# A nanobody against an Alkalimarinus PilZ domain-containing protein

A phenylalanine on a helix, beside a largely hydrophobic patch of strands, marks this site on a PilZ domain-containing protein from Alkalimarinus. All structures and outcomes here are computed predictions, plausible but untested by experiment.

Target sequence: MPLAAEKRKHPRIKVSFDVEVRHPLNGVAHYQTRDMSDTGMFVISKASEIVAQEGEIVRVLIETASFVEPMTVDMRVVRHTSDGKALSFI

Starting nanobody: DVQLVESGGGVVQPGGSLRLSCVASGYTGRFLLMGWYRQAPGKEREKVAHILLASITSYADSAKGRFTISRDESKNTVYLQMNSLRPEDTAAYYCRAYDGESDIIYWGQGTLVTVSS

Computed backbone of the complex, before any changes:
Amino acid sequence: MPLAAEKRKHPRIKVSFDVEVRHPLNGVAHYQTRDMSDTGMFVISKASEIVAQEGEIVRVLIETASFVEPMTVDMRVVRHTSDGKALSFI
Amino acid sequence: DVQLVESGGGVVQPGGSLRLSCVASGYTGRFLLMGWYRQAPGKEREKVAHILLASITSYADSAKGRFTISRDESKNTVYLQMNSLRPEDTAAYYCRAYDGESDIIYWGQGTLVTVSS
């Protein structure tokens, strides 16, 4: 697949672990992930649980013992849905 | 069954470079996190570098600016490019892979890196 292989893979990995989402002004919320991919993650939340607006940047702490140490990544809020939030890596 | 096999270790003079490889066999999914650890004689195993998914990397302070982790998913392989090597980099280097869907951690058997004049 030579010419059509530009973005060959965006598989989502179904993972469920806790993340802390920190908005610089609005505080902190805790969510569980539904999945992750090369482009971001989806976290489970109710539509009314909005810490950050679409387009805003949040700091996400991934905290699972399986990582040995916590990882912090900056992410952009892409979309709110009735089931959760889509976040993209920057 | 899943096996991680490291290669690329050896003896090199200070200032030299080595490229470590870790090939996963017996696995058809995608590891969520892969990384390199090292252990010098008489010391505890310590993180060198992690790669989350395709490109989100994290490095120990001792590795920043000198080492680069990367992966080639078509070959189920993770690499550690080590430049500007120092005697204190002498250690056994271990590959680690985490399968996020099954919550299983795999370790390789290690490859020895010796930096001496």
């Amino acid at each position: 697949m030579p010419l059509a292989a530009e973005k060959r893979k965006h598989p989502r990995i179904k993972v469920s672990f806790d993340v802390e989402v920190r908005h610089p002004l609005n505080g902190v919320a805790h969510y569980q992930t539904r999945d992750m991919s090369d482009t971001g993650m989806f976290v489970i939340s109710k539509a009314s649980e909005i810490v950050a607006q679409e387009g805003e940047i949040v700091r996400v702490l991934i905290e699972t013992a399986s990582f040995v140490e916590p990882m912090t990544v900056d992410m952009r809020v892409v979309r709110h849905t009735s089931d959760g939030k889509a976040l993209s890596f920057i | 069954d899943v096996q991680l096999v490291e290669s690329g270790g050896g003896v090199v003079q200070p200032g030299g470079s080595l490229r470590l490889s870790c090939v996963a066999s017996g696995y058809t999914g995608r590891f969520l996190l892969m990384g390199w650890y090292r252990q010098a004689p008489g010391k505890e195993r310590e993180k060198v570098a992690h790669i989350l998914l395709a490109s989100i990397t994290s490095y120990a302070d001792s590795a920043k600016g000198r080492f680069t982790i990367s992966r080639d998913e078509s070959k189920n392989t993770v690499y550690l490019q080590m430049n500007s090597l120092r005697p204190e980099d002498t250690a056994a280097y271990y590959c680690r892979a985490y399968d996020g869907e099954s919550d299983i951690i795999y370790w390789g058997q290690g490859t020895l890196v010796t930096v001496s004049s």

Numbering runs sequentially along each chain, not by an antibody scheme. At the start, binder L32, L33, L52 and Y98 surround that phenylalanine, target F67. Binder R96 and D103 hydrogen-bond to target S66, while binder R30 and K47 form salt bridges with target D38 and E69, respectively. Each round mutates the running best nanobody.

## The loops around target D38, I13 and F67

What does T28S/A54G/I104R, one mutation in each CDR, do to the starting design? It ranks higher and becomes the running best. Binder G54 keeps alanine's backbone hydrogen bond to target D38, and positions 28 and 104 make no lasting contact before or after. Elsewhere, binder R30 gains packing against target H10, and binder Y98 against target F17. The loops may settle differently, but no single mutation can be credited.

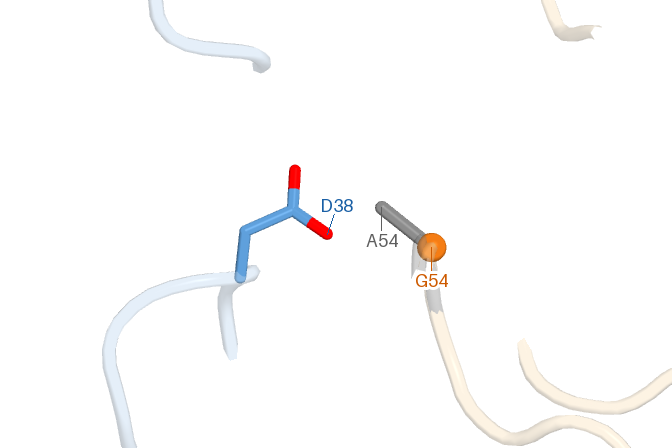
Binder A54G beside target D38, with the old side chain gray, the new one orange and the target blue. Here and below, any dashes link polar atoms that lie close in one sampled model; the description keeps to bonds found in a majority of the models.

How does CDR3 take the prolines of E101P/I105P? The result is a predicted loss, and neither is kept. Binder P101 rests against target I13 as the glutamate does, while position 105 loses only a glancing touch on target S66. These contacts explain little; proline may constrain the backbone unfavorably.

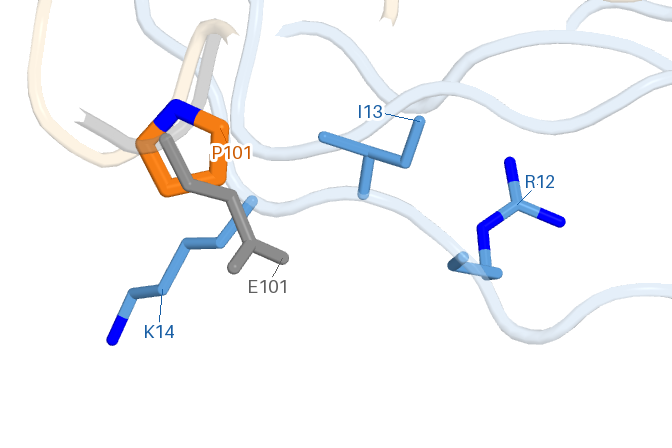
Binder E101P with target R12, I13 and K14.

What if L33E/R96D places acids in CDR1 and CDR3? The variant ranks far lower and is dropped. In the running best, binder L33 lies against target F67, and binder R96 touches target V68 and hydrogen-bonds to the S66 backbone. The variant has no reliable placement, but a charge probably suits the phenyl ring poorly, and aspartate cannot donate arginine's hydrogen bond.

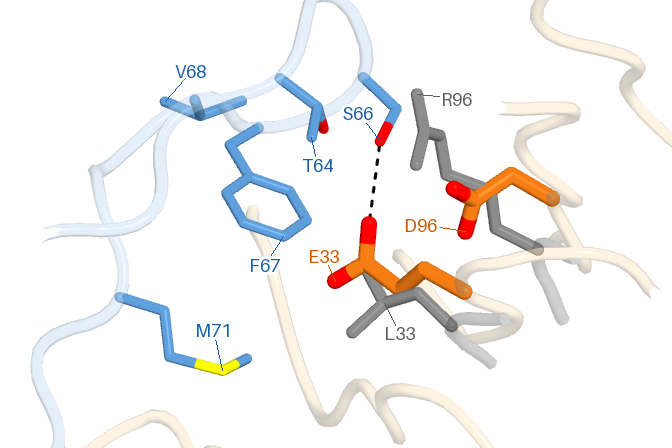
Binder L33E/R96D near target S66, F67 and V68.

## CDR2 on the strands, CDR3 by the helix

How does I56P/Y98L, in CDR2 and CDR3, fare? The modelled interface improves, and both mutations carry forward. Binder P56 keeps isoleucine's contact with target F89 and trades M71 for V73. Binder L98 stays on target S66 and F67 but lacks tyrosine's reach to F17. Both remain nonpolar partners for a largely nonpolar surface. Binder L52 also takes over a target F89 contact from binder L53, which now meets target D38, and binder E101 gains a hydrogen bond to the target K14 backbone. Either mutation could be responsible.

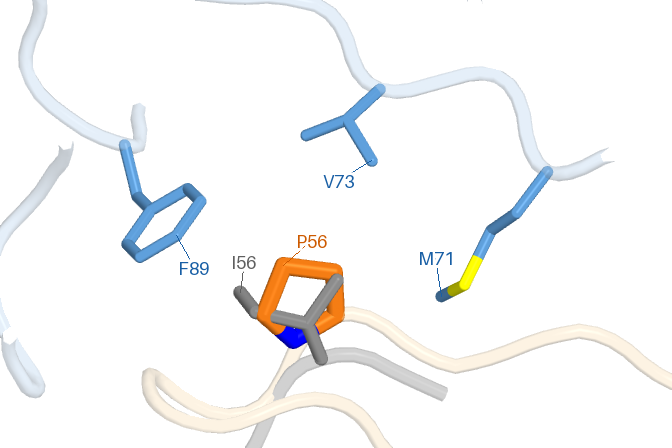
Binder I56P with target M71, V73 and F89.

What follows from G54V/I105T in the same loops? A large predicted loss leaves the running best unchanged. Binder G54 by now only grazes target D38 and F89, whereas valine presses on D38. Binder T105 gains contact with target S66, but binder E101 stops packing against target K14. Added contacts need not help, and there may be little room at position 54.

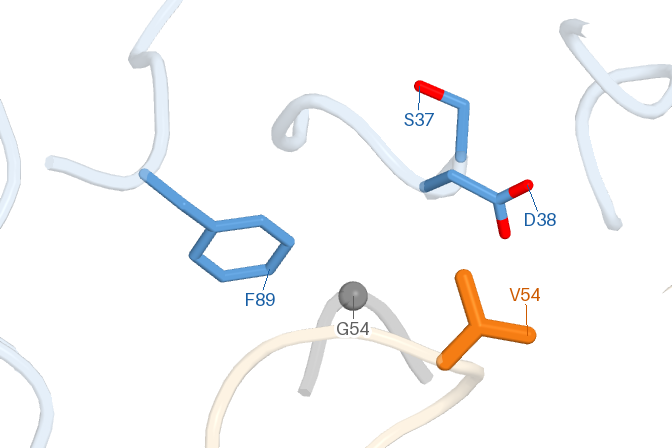
Binder G54V with target S37, D38 and F89.

Where does L53Y/R96E, again in CDR2 and CDR3, rank? Far lower, so it is discarded. Binder Y53 retains leucine's contacts with target I13, M36 and S37, loses D38 and hydrogen-bonds to the P11 backbone. Binder E96 gives up the hydrogen bond to target S66. Also gone are binder R30's salt bridge to target D38 and the packing of binder L32 and L98 on target F67 and S66, respectively, suggesting a looser hold on the helix.

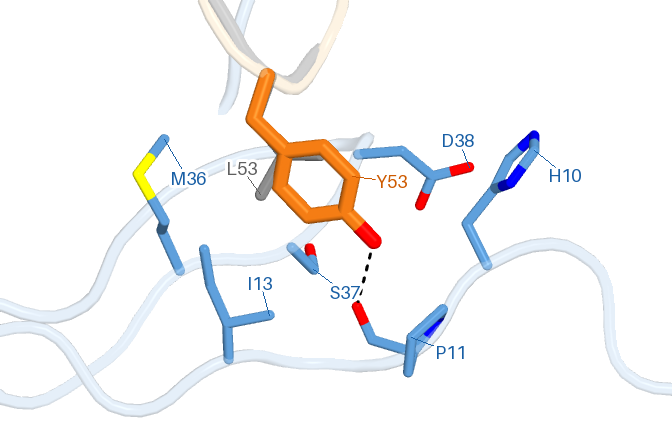
Binder L53Y with target P11, I13, M36, S37 and D38.

What comes of S55G/D103N, in CDR2 and CDR3? This design is expected to be a stronger binder and becomes the running best. Binder position 55 has no persistent contact either way, and N103 merely brushes target S66, to which aspartate hydrogen-bonds. The contacts do not explain the gain.

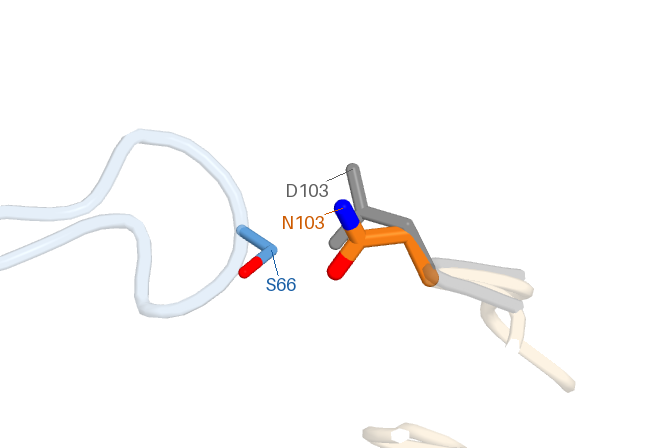
Binder D103N beside target S66.

## CDR1 and its neighbors around target F67

How does L33E/L53I, in CDR1 and CDR2, compare? It is predicted to impair binding severely and is set aside. Binder E33 still meets target F67, and binder I53 keeps leucine's partners, target I13, M36, S37 and D38. Despite new contacts with target I62 and M71, binder R30 leaves target H10 and binder L32 leaves target M36. Burying an acid against a ring is a plausible cost, though isoleucine's shape may also matter.

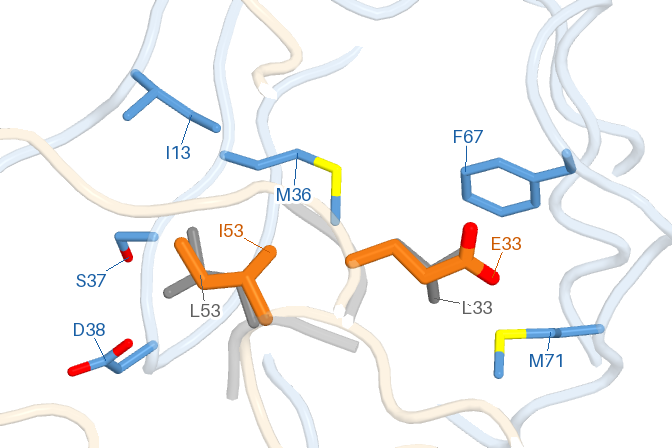
Binder L33E/L53I with target I13, M36, S37, D38 and F67.

What happens when L33V/R96A shortens side chains in CDR1 and CDR3? The modelled interface deteriorates sharply, and the running best stands. Binder V33 touches target V68 instead of F67, and binder A96 loses the hydrogen bond to target S66. Binder L32 and L52 also leave target F67, picking up T64 and I62, respectively. The cluster around the ring appears to come apart.

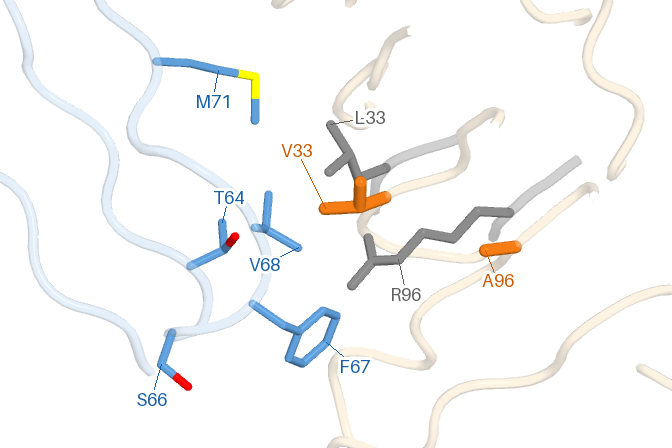
Binder L33V/R96A with target T64, S66, F67 and V68.

And R30N/L33T, both within CDR1? The pair ranks far lower and is not kept. Binder N30 exchanges arginine's packing on target H10 for a hydrogen bond to the P11 backbone. Binder T33 stays on target F67, but binder L32 loses target V15. Smaller and more polar than leucine, threonine may cover the ring less well.

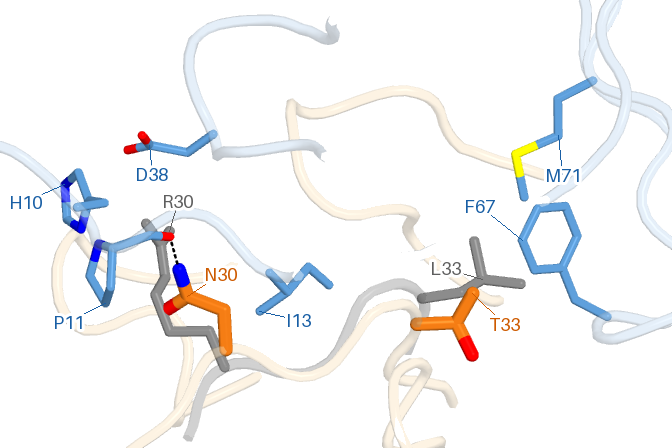
Binder R30N/L33T with target H10, P11 and F67.

What is the effect of L33W/R96I, in CDR1 and CDR3? A much weaker binder is expected, so the variant is dropped. It replaces the leucine on target F67 and the arginine bonded to target S66, and no dependable pose emerges. Tryptophan may be too bulky, and isoleucine's side chain cannot hydrogen-bond.

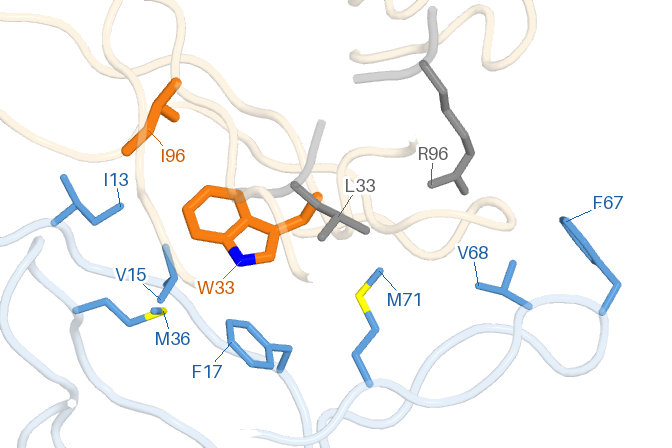
Binder L33W/R96I with target F17, M36, F67 and V68.

## The strand surface and its bordering loops

How do the isoleucines of T57I/G100I fare in CDR2 and CDR3? They bring a large predicted loss and are discarded. Binder position 57 skims target M71 either way. Binder I100 packs against target V15, which glycine hardly reaches, while binder L32 loses target I13 and V15, and binder L53 loses target D38. The new side chain at 100 may crowd out L32.

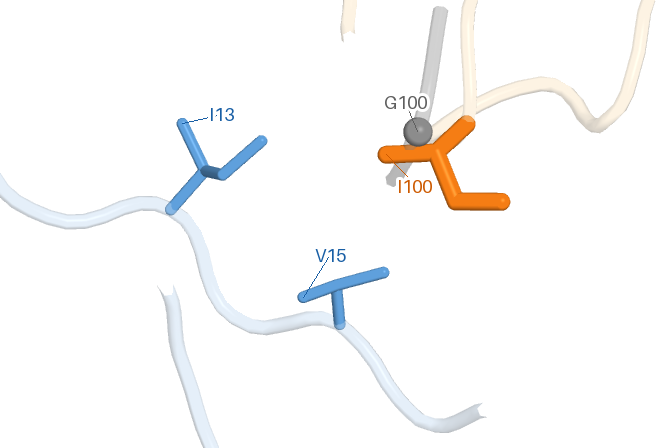
Binder G100I with target I13 and V15.

What does L53Y/P56E/S58L do within CDR2? It ranks far lower, leaving the running best in place. Beforehand, binder L53 covers target I13 and M36 through D38, binder P56 sits on target V73 and F89, and binder S58 grazes target M71. The new contacts are uncertain, but bulk at 53 or charge at 56 could disrupt this packing.

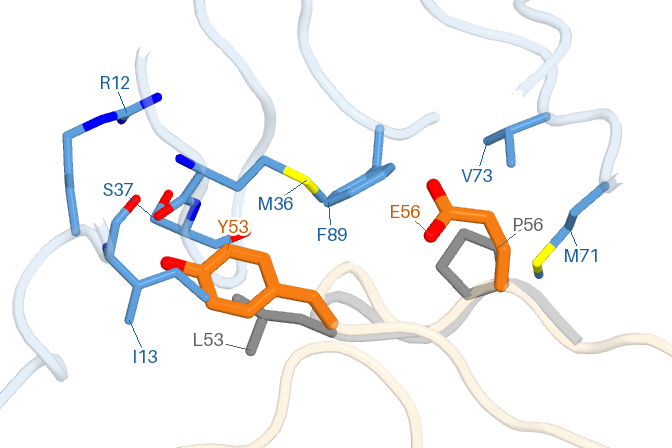
Binder L53Y/P56E laid onto the earlier design's pose, with target I13, M36, V73 and F89.

What about L52I/P56F/G100E, spanning CDR2 and CDR3? It is predicted to impair binding greatly and is not carried forward. The mutations reshape binder L52, which bridges target M36, F67, M71 and F89, enlarge the residue on target V73, and add an acid near target V15. Without a trustworthy pose, poor fit is only a guess.

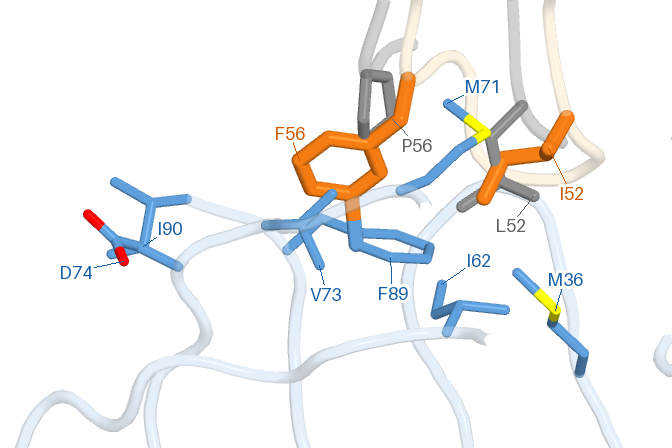
Binder L52I/P56F with target M36, M71, V73 and F89.

How does R30A/G54D, in CDR1 and CDR2, turn out? It ranks far below the running best, which stays. Alanine removes the long side chain lying on target H10, and aspartate replaces a glycine next to target D38. The variant cannot be placed with confidence, though repulsion between the acids is plausible.

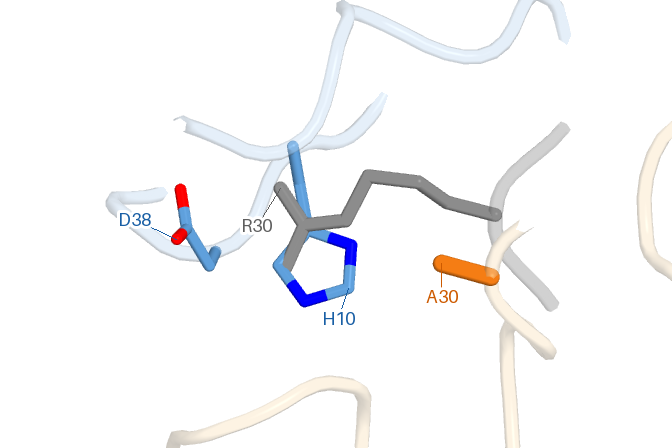
Binder R30A with target H10 and D38.

What results from R30G/G100E, in CDR1 and CDR3? The modelled interface deteriorates badly, and both mutations are dropped. Binder G30 loses target H10. Binder E100 settles on target V15, and, as with isoleucine there, binder L32 loses target I13 and V15, again suggesting crowding. Binder E101 also loses its hydrogen bond to target K14, although binder Y37 gains contact with target V68.

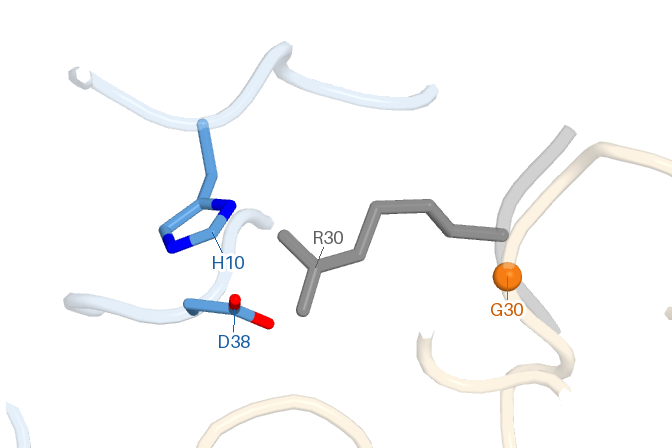
Binder R30G with target H10 and D38.

Where does L52E/T57D/E101A, across CDR2 and CDR3, leave the design? It is expected to be a far weaker binder and is not adopted. Acids replace the leucine on target M36, F67, M71 and F89 and the threonine near M71, while alanine removes the glutamate bonded to target K14. No reliable pose is found; charge on the hydrophobic patch is a likely contributor.

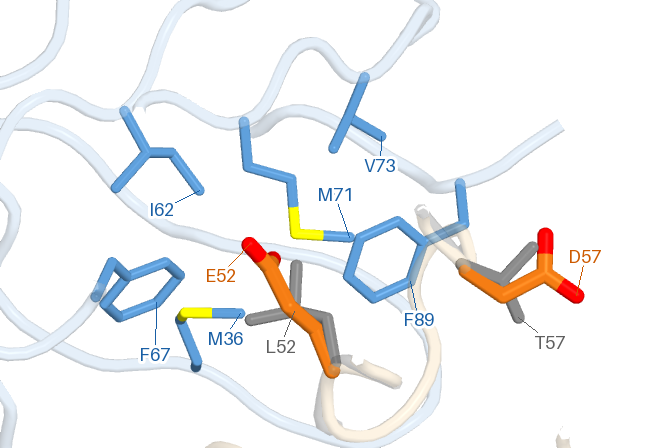
Binder L52E/T57D laid onto the earlier design's pose, with target M36, F67, M71 and F89.

## The whole interface

The overall best design carries T28S/A54G/S55G/I56P/Y98L/D103N/I104R. It ranks far higher than the start, and its interface is predicted with confidence.

Final nanobody: DVQLVESGGGVVQPGGSLRLSCVASGYSGRFLLMGWYRQAPGKEREKVAHILLGGPTSYADSAKGRFTISRDESKNTVYLQMNSLRPEDTAAYYCRALDGESNRIYWGQGTLVTVSS

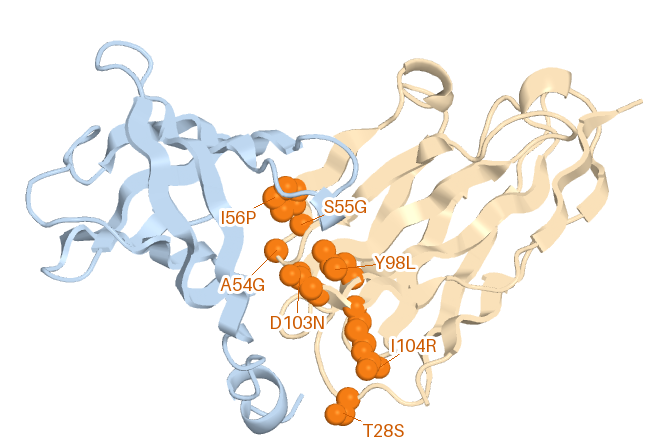
The final complex, with the target pale blue, the binder pale orange and side chains that differ from the start as orange spheres.

Because every round combines mutations, preferences at single positions are inferences. The predictions favor a core of binder leucines: L32, L33, L52 and L98 around target F67, and L53 on target I13 and M36. Compact, nonpolar binder P56 extends this core to target V73 and F89.

At the rim they favor long, charged binder side chains: R96 and E101 hydrogen-bonding to the target backbone at S66 and K14, respectively, and R30 lying on target H10. Framework K47, never mutated, pairs with target E69.

They favor glycine at binder positions 54 and 100, and disfavor acids facing the hydrophobic patch, resizing L33, reshaping L52 or L53, and replacing R30 or R96. New contacts at the edge tend to count for little when the packing of L32 is lost.